Engineer: The target is Sjogren's syndrome scleroderma autoantigen 1 from Thermoproteaceae, possibly one domain of it: MAQLIRAGATLTSYTCPVCGTPLLRLKTGEYYCANCDKPVVVVRSDAEEKEVMIRYGLMDIRDTLYERLVMINNELKDTKDIDRINDLVKSMILLLDAYDRVTKIISQGTTEETKAQRK

The starting design is a 94-residue minibinder: QSAPEKAFKRFKRKAKLAAKTGLYFIVDDDGNFRFSIVYEVNENNELKFELYAVINSDDEEAKKVEKKMKKYFKKLKKKEQKKLKKKLKKKKKQ

This is the structural model for those sequences.
Amino acid sequence: MAQLIRAGATLTSYTCPVCGTPLLRLKTGEYYCANCDKPVVVVRSDAEEKEVMIRYGLMDIRDTLYERLVMINNELKDTKDIDRINDLVKSMILLLDAYDRVTKIISQGTTEETKAQRK
Amino acid sequence: QSAPEKAFKRFKRKAKLAAKTGLYFIVDDDGNFRFSIVYEVNENNELKFELYAVINSDDEEAKKVEKKMKKYFKKLKKKEQKKLKKKLKKKKKQ
């Protein structure tokens, strides 16, 4: 707990629903239980709920894209047909581009919060 | 439509979101209606999916909404337990 406060986390009035430890708010704006070593999502409005839903939905999409990349790579390892190899590589390029775009969108949400705090 | 129905709809969305994110979830709606939803899968693949509610109102509508929330959560918990078992069996068979 003390190490996180030195890194810029602040104590909050919320407590962990599992252990009762006061939650920290990290510089990213996320809430965290240092005792459980778990992030905690705090929602106070419909707008905050939408932000959480969008952020975690994008993370789910990112993870799905990665799973598809793994599938394509596994087939690419075994394929000798040049036409199939070309198709797999084309699909991989599209998935990598989508993955990069989703990752940037997720990071922009964090960057926009930091930017607003800076004035 | 009505205030209790809107509150219950909001709860259903948040409960599904907590299950989807797999995180500890606190909802603090105006201080009169607070609940926490815990979703956690331990190393033994056992699901902890619990609702903790504190309602600071003796209003009959608030109590009615709480009862609906508890009933819905019981059903959602059973659904999520079945989903997890299915998912784990598919991973092991592959």
């Amino acid at each position: 707990m003390a190490q996180l406060i030195r890194a810029g986390a602040t104590l909050t009035s919320y407590t962990c629903p599992v252990c009762g430890t006061p939650l920290l708010r990290l510089k990213t704006g996320e809430y965290y239980c240092a005792n459980c070593d778990k992030p905690v999502v705090v929602v106070r409005s419909d707008a905050e709920e939408k932000e959480v839903m969008i952020r975690y939905g994008l993370m789910d999409i990112r993870d799905t894209l990665y799973e598809r990349l793994v599938m394509i790579n596994n087939e690419l390892k075994d394929t000798k047909d040049i036409d199939r190899i070309n198709d797999l590589v084309k699909s991989m390029i599209l998935l990598l581009d989508a993955y990069d775009r989703v990752t940037k969108i997720i990071s922009q949400g964090t960057t926009e919060e930091t930017k607003a705090q800076r004035k | 439509q009505s205030a209790p129905e809107k509150a219950f709809k909001r709860f259903k969305r948040k409960a599904k979101l907590a299950a989807k994110t797999g995180l500890y979830f606190i909802v603090d709606d105006d201080g009169n209606f607070r609940f926490s939803i815990v979703y956690e899968v331990n190393e033994n693949n056992e699901l902890k999916f619990e609702l903790y509610a504190v309602i600071n109102s003796d209003d009959e509508e608030a109590k009615k909404v709480e009862k609906k929330m508890k009933k819905y959560f019981k059903k959602l918990k059973k659904k999520e337990q079945k989903k997890l078992k299915k998912k784990l069996k598919k991973k092991k068979k592959q």

How does it sit?

Analyst: Its first strand pairs with the target's backbone at Val41 and Val43. Its first helix lies against target Asp46, Glu49, Val52 and Met53, and its other strands cover the target loop around Pro17. Structures and outcomes here are all computed predictions, with nothing measured in a lab.

Engineer: Should I expect swapping binder valine 38 to tryptophan to boost binding?

Analyst: No, expect a decline. Val38, on the second strand, rests against target Pro17 and Val18. The mutant has no reliable pose, perhaps because the large ring doesn't fit.

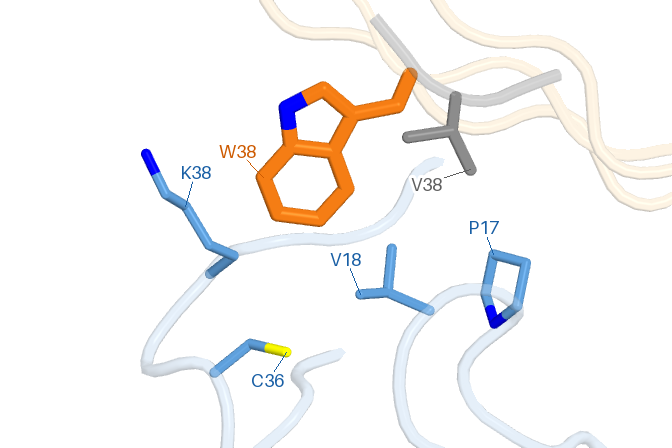
Valine 38 to tryptophan, with the old side chain gray, the new one orange, and target Pro17, Val18, Cys36 and Lys38 blue. Dashes in these pictures mark polar contacts in a single prediction; only those that persist from model to model count as bonds in the text.

Engineer: If we introduce leucine 17 to tyrosine with aspartate 28 to threonine, should the binder improve?

Analyst: No, expect weaker binding. Helical Leu17 touches target Val52 and Met53, while Asp28, on the first strand, hydrogen-bonds to target Tyr14. The mutant's placement is uncertain, and neither swap can be blamed alone.

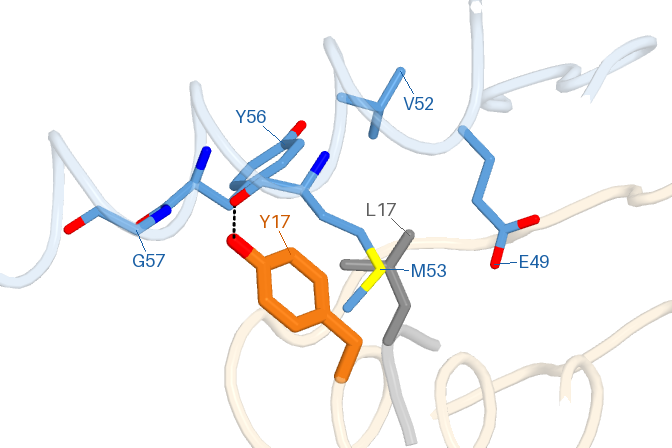
Leucine 17 to tyrosine, near target Val52, Met53 and Tyr56.

Engineer: Does the tyrosine 24 to glycine mutant outperform the running best?

Analyst: It is predicted to underperform by far. Tyr24, on the first strand, lies against target Cys16, Val18, Cys36, Lys38 and Val40. Glycine removes the ring and probably loosens the strand, and no dependable pose emerges.

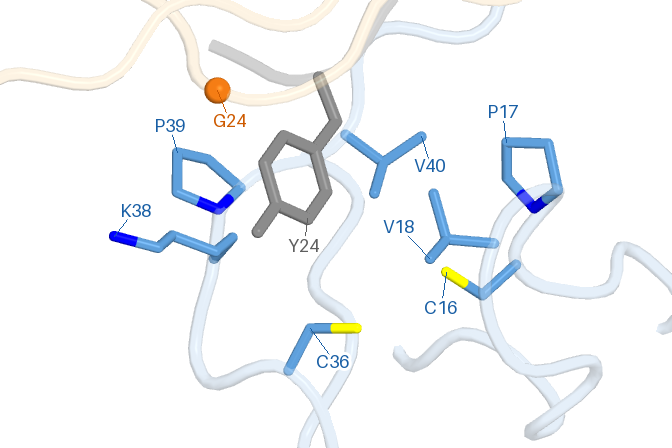
Tyrosine 24 to glycine, near target Cys16, Val18, Cys36 and Val40.

Engineer: Claim: the arginine 13 to histidine mutant and the running best bind about equally. True or false?

Analyst: False; predicted binding is worse. Arg13 forms salt bridges from the first helix to target Asp46 and Glu49. Shorter, mostly neutral histidine probably can't replace them, though its contacts are unresolved.

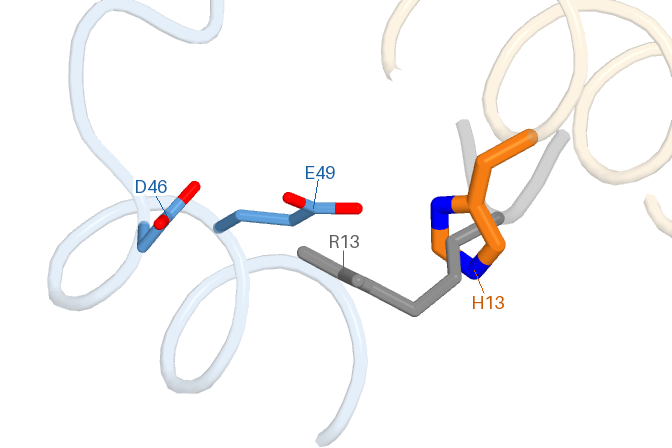
Arginine 13 to histidine, beside target Asp46 and Glu49.

Engineer: Real talk, is asparagine 32 to glycine bad news for binding?

Analyst: No, good news: predicted binding rises, making this the running best. Neither residue at this second-strand position steadily touches the target, and binder Asp30 now approaches the like-charged target Asp46. The contacts don't explain the gain.

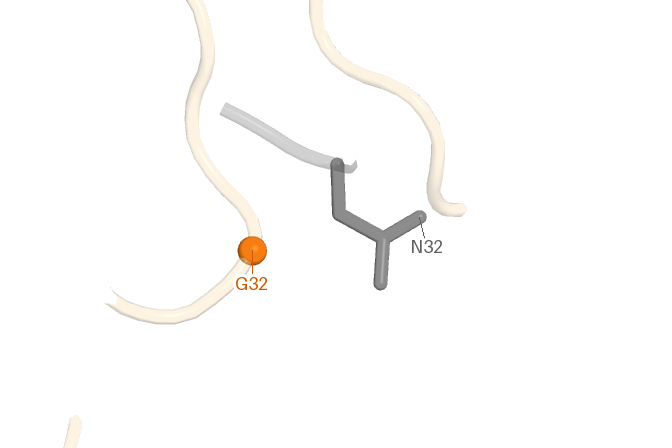
Asparagine 32 to glycine, with no target residue close enough to draw.

Engineer: Should I expect a boost from aspartate 28 to leucine?

Analyst: No, a decline is predicted. Leucine touches target Tyr14 and Arg44 but loses the hydrogen bonds to target Tyr14 and the Val43 backbone. Greasy contact seems a poor substitute for them.

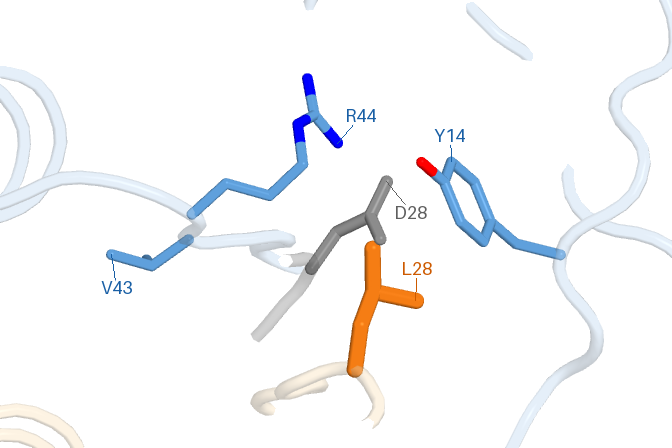
Aspartate 28 to leucine, near target Tyr14, Val43 and Arg44.

Engineer: If we change tyrosine 24 to glutamate, should we expect improvement?

Analyst: No, expect a steep decline. The mutant can't be placed with confidence. Glutamate would put a charge on the largely nonpolar patch that the ring covers, where shedding its water is probably costly.

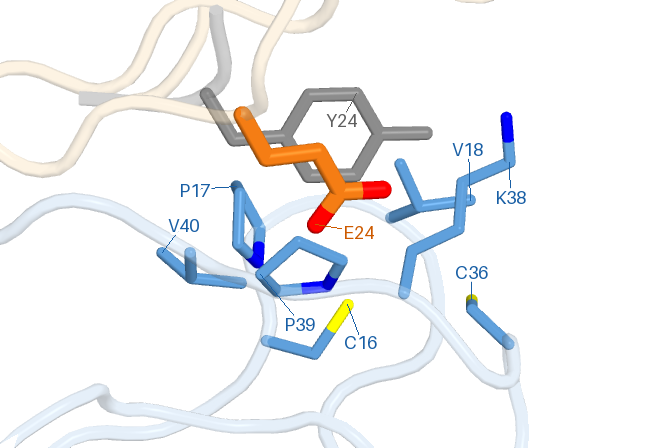
Tyrosine 24 to glutamate, near target Cys16, Val18, Lys38 and Val40.

Engineer: Is it correct that tyrosine 24 to tryptophan outperforms the running best?

Analyst: Correct, in the prediction, and the swap is kept. Tryptophan touches the same target residues and preserves the backbone bond to target Val41, while binder Arg34 gains contact with target Tyr14. The broader ring may cover the patch more fully.

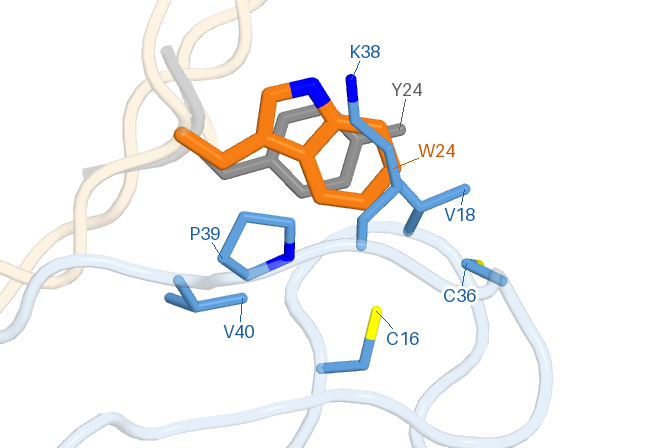
Tyrosine 24 to tryptophan, near target Cys16, Val18, Cys36 and Val40.

Engineer: Claim: isoleucine 26 to glutamate plus tyrosine 52 to tryptophan leaves binding about equal. True or false?

Analyst: False; modelled binding is far worse, with no trustworthy pose. Ile26 bonds through its backbone to target Val41 and Val43 and nestles among target Tyr14, Pro17 and Val40. Binder Tyr52, on the third strand, only grazes that proline. Burying a charge is a plausible cause, but the swaps aren't separated.

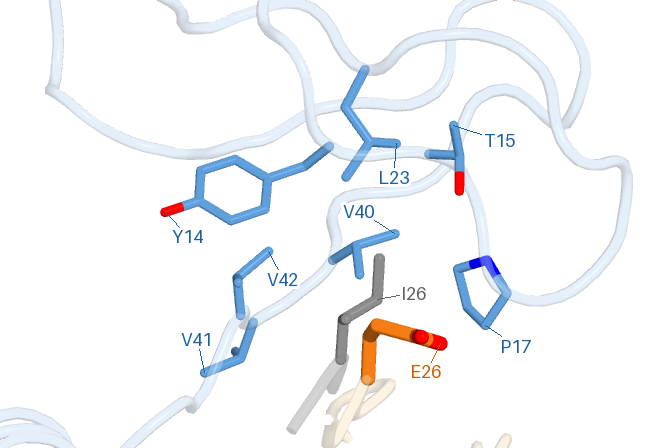
Isoleucine 26 to glutamate, near target Tyr14, Pro17, Val40 and Val42.

Engineer: Is serine 36 to glutamate bad news?

Analyst: No, the prediction is neutral, so serine stays. Both residues meet target Pro17 from the second strand. This site may be open enough for the charge to remain in water.

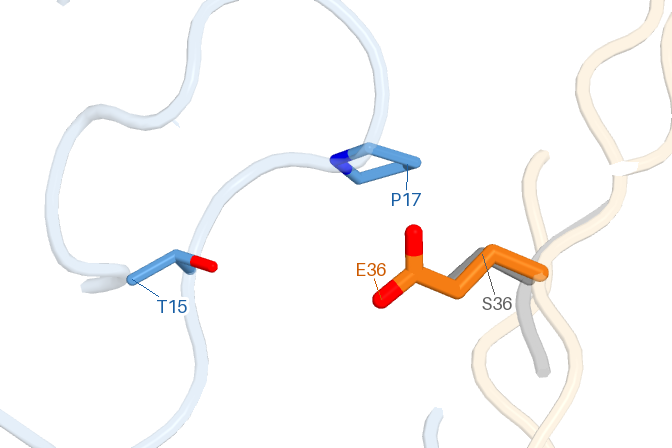
Serine 36 to glutamate, beside target Thr15 and Pro17.

Engineer: With binder Trp24 in place, should I expect aspartate 28 to leucine to boost binding?

Analyst: No, expect a decline again. Leucine now keeps the backbone bond to target Val43 and touches target Tyr14, Val42 and Arg44, yet still lacks the hydrogen bond to that tyrosine. This suggests the polar bond matters, although both leucine mutants also lose binder Ile26's contact with the tyrosine and binder Lys14's salt bridge to target Asp46.

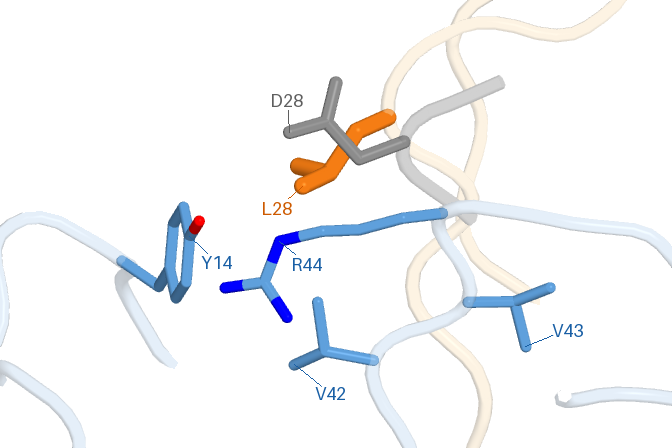
Aspartate 28 to leucine, near target Tyr14, Val42, Val43 and Arg44.

Engineer: If we introduce phenylalanine 25 to glutamate, should the binder improve?

Analyst: No, expect a large drop. Phe25 reaches from the first strand to target Val41, Val43 and Val52. The mutant's position is unclear, but those valines presumably offer a carboxylate nothing in exchange for its lost water.

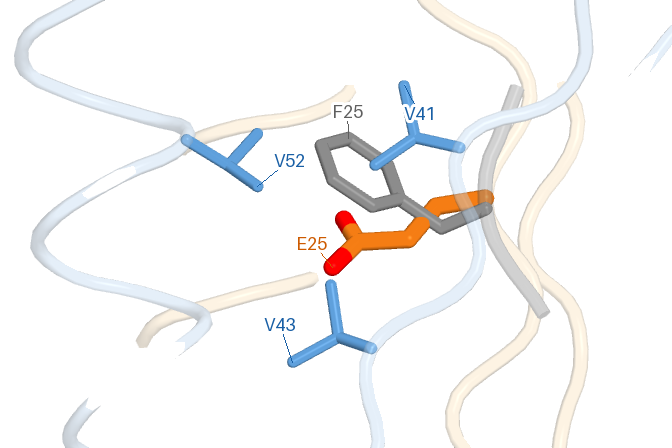
Phenylalanine 25 to glutamate, near target Val41, Val43 and Val52.

Engineer: Is it fair to say arginine 34 to proline outperforms the running best?

Analyst: No, predicted performance is on par, and arginine stays. Proline gives up the second strand's contact with target Tyr14, while binder Lys48 picks up target Val18. The arginine's contact appears dispensable.

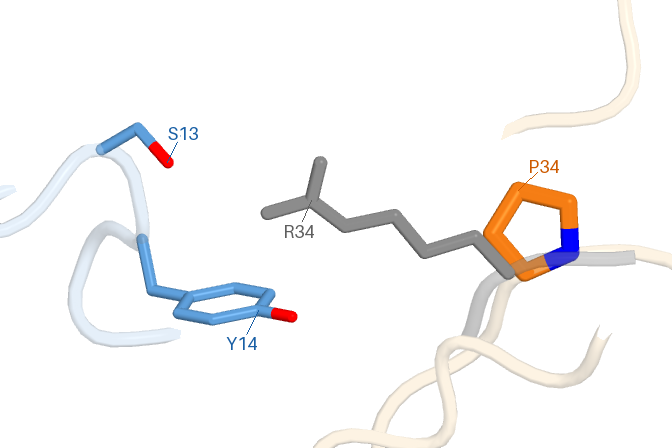
Arginine 34 to proline, near target Ser13 and Tyr14.

Engineer: Claim: lysine 14 to leucine with lysine 68 to glutamate binds about as well as the running best. True or false?

Analyst: False; it is predicted to bind better, and both swaps carry forward. Binder position 14 trades salt bridges with target Asp46 and Glu49 for nonpolar contact with target Val43 and Met53. Those acids find new partners in binder Lys6 and Arg10 respectively, though binder Arg13 lets go of Asp46. Position 68, on the binder's second helix, has no lasting target contact either way. Leucine's packing could explain the gain, but neither swap is tested alone.

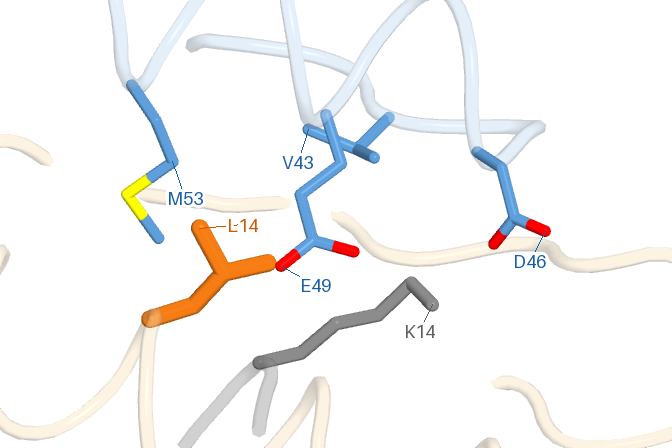
Lysine 14 to leucine, near target Val43, Asp46, Glu49 and Met53.

Engineer: Frankly, is aspartate 28 to glutamate bad news?

Analyst: No, it's predicted to be neutral, and aspartate stays. Glutamate retains the packing and hydrogen bond with target Tyr14 and the backbone bond to target Val43. That fits a preference for a hydrogen-bond acceptor, with some freedom in length.

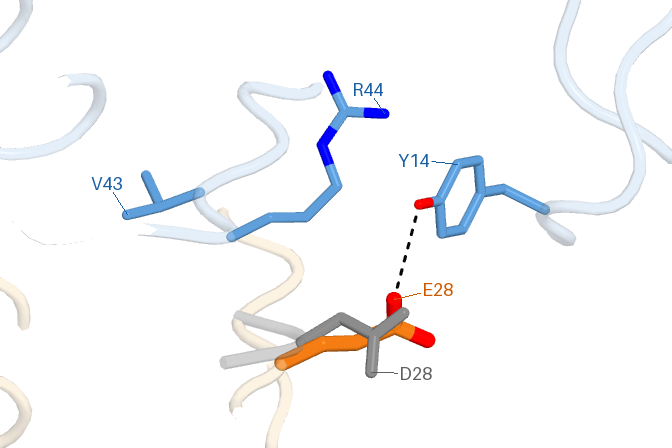
Aspartate 28 to glutamate, near target Tyr14, Val43 and Arg44.

Engineer: Should I expect lysine 6 to arginine to boost binding?

Analyst: No, expect no real change, so lysine stays. Lys6, on the first helix, forms a salt bridge with target Asp46, which arginine only brushes. Binder Arg10 also pairs with that acid, perhaps making the bridge redundant.

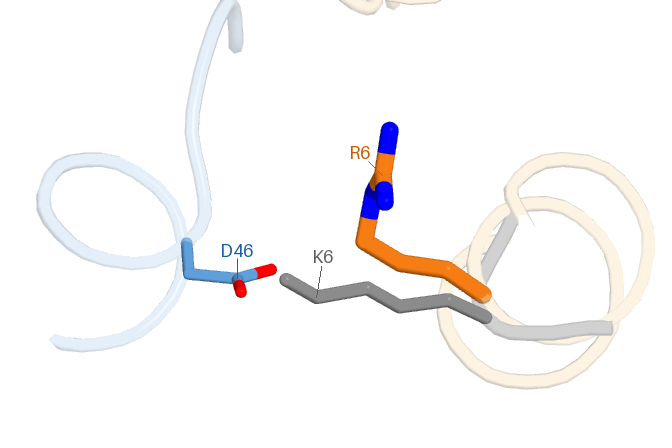
Lysine 6 to arginine, beside target Asp46.

Engineer: Which design comes out best overall?

Analyst: The one combining asparagine 32 to glycine, tyrosine 24 to tryptophan, lysine 14 to leucine and lysine 68 to glutamate. It has a confidently modelled interface and is predicted to bind far better than the start: QSAPEKAFKRFKRLAKLAAKTGLWFIVDDDGGFRFSIVYEVNENNELKFELYAVINSDDEEAKKVEKEMKKYFKKLKKKEQKKLKKKLKKKKKQ

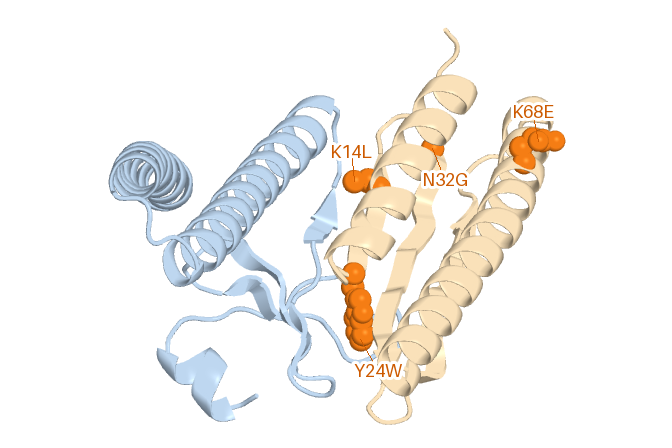
The whole final complex, with the target pale blue, the binder pale orange and side chains that differ from the start as orange spheres.

Engineer: What does this target want from a binder?

Analyst: The predictions favor a strand paired with target Val41 and Val43, carrying a large aromatic at binder position 24, preferably tryptophan, and nonpolar Phe25 and Ile26. At binder position 28 they favor aspartate or glutamate, hydrogen-bonded to target Tyr14. On the binder's helix, the favored design sets Leu14 and Leu17 against target Met53, with Arg10 and Arg13 facing the target's acidic patch.

They argue against glycine at binder position 24, glutamate at 24, 25 and probably 26, leucine at 28, histidine at 13, and tryptophan in place of the compact Val38.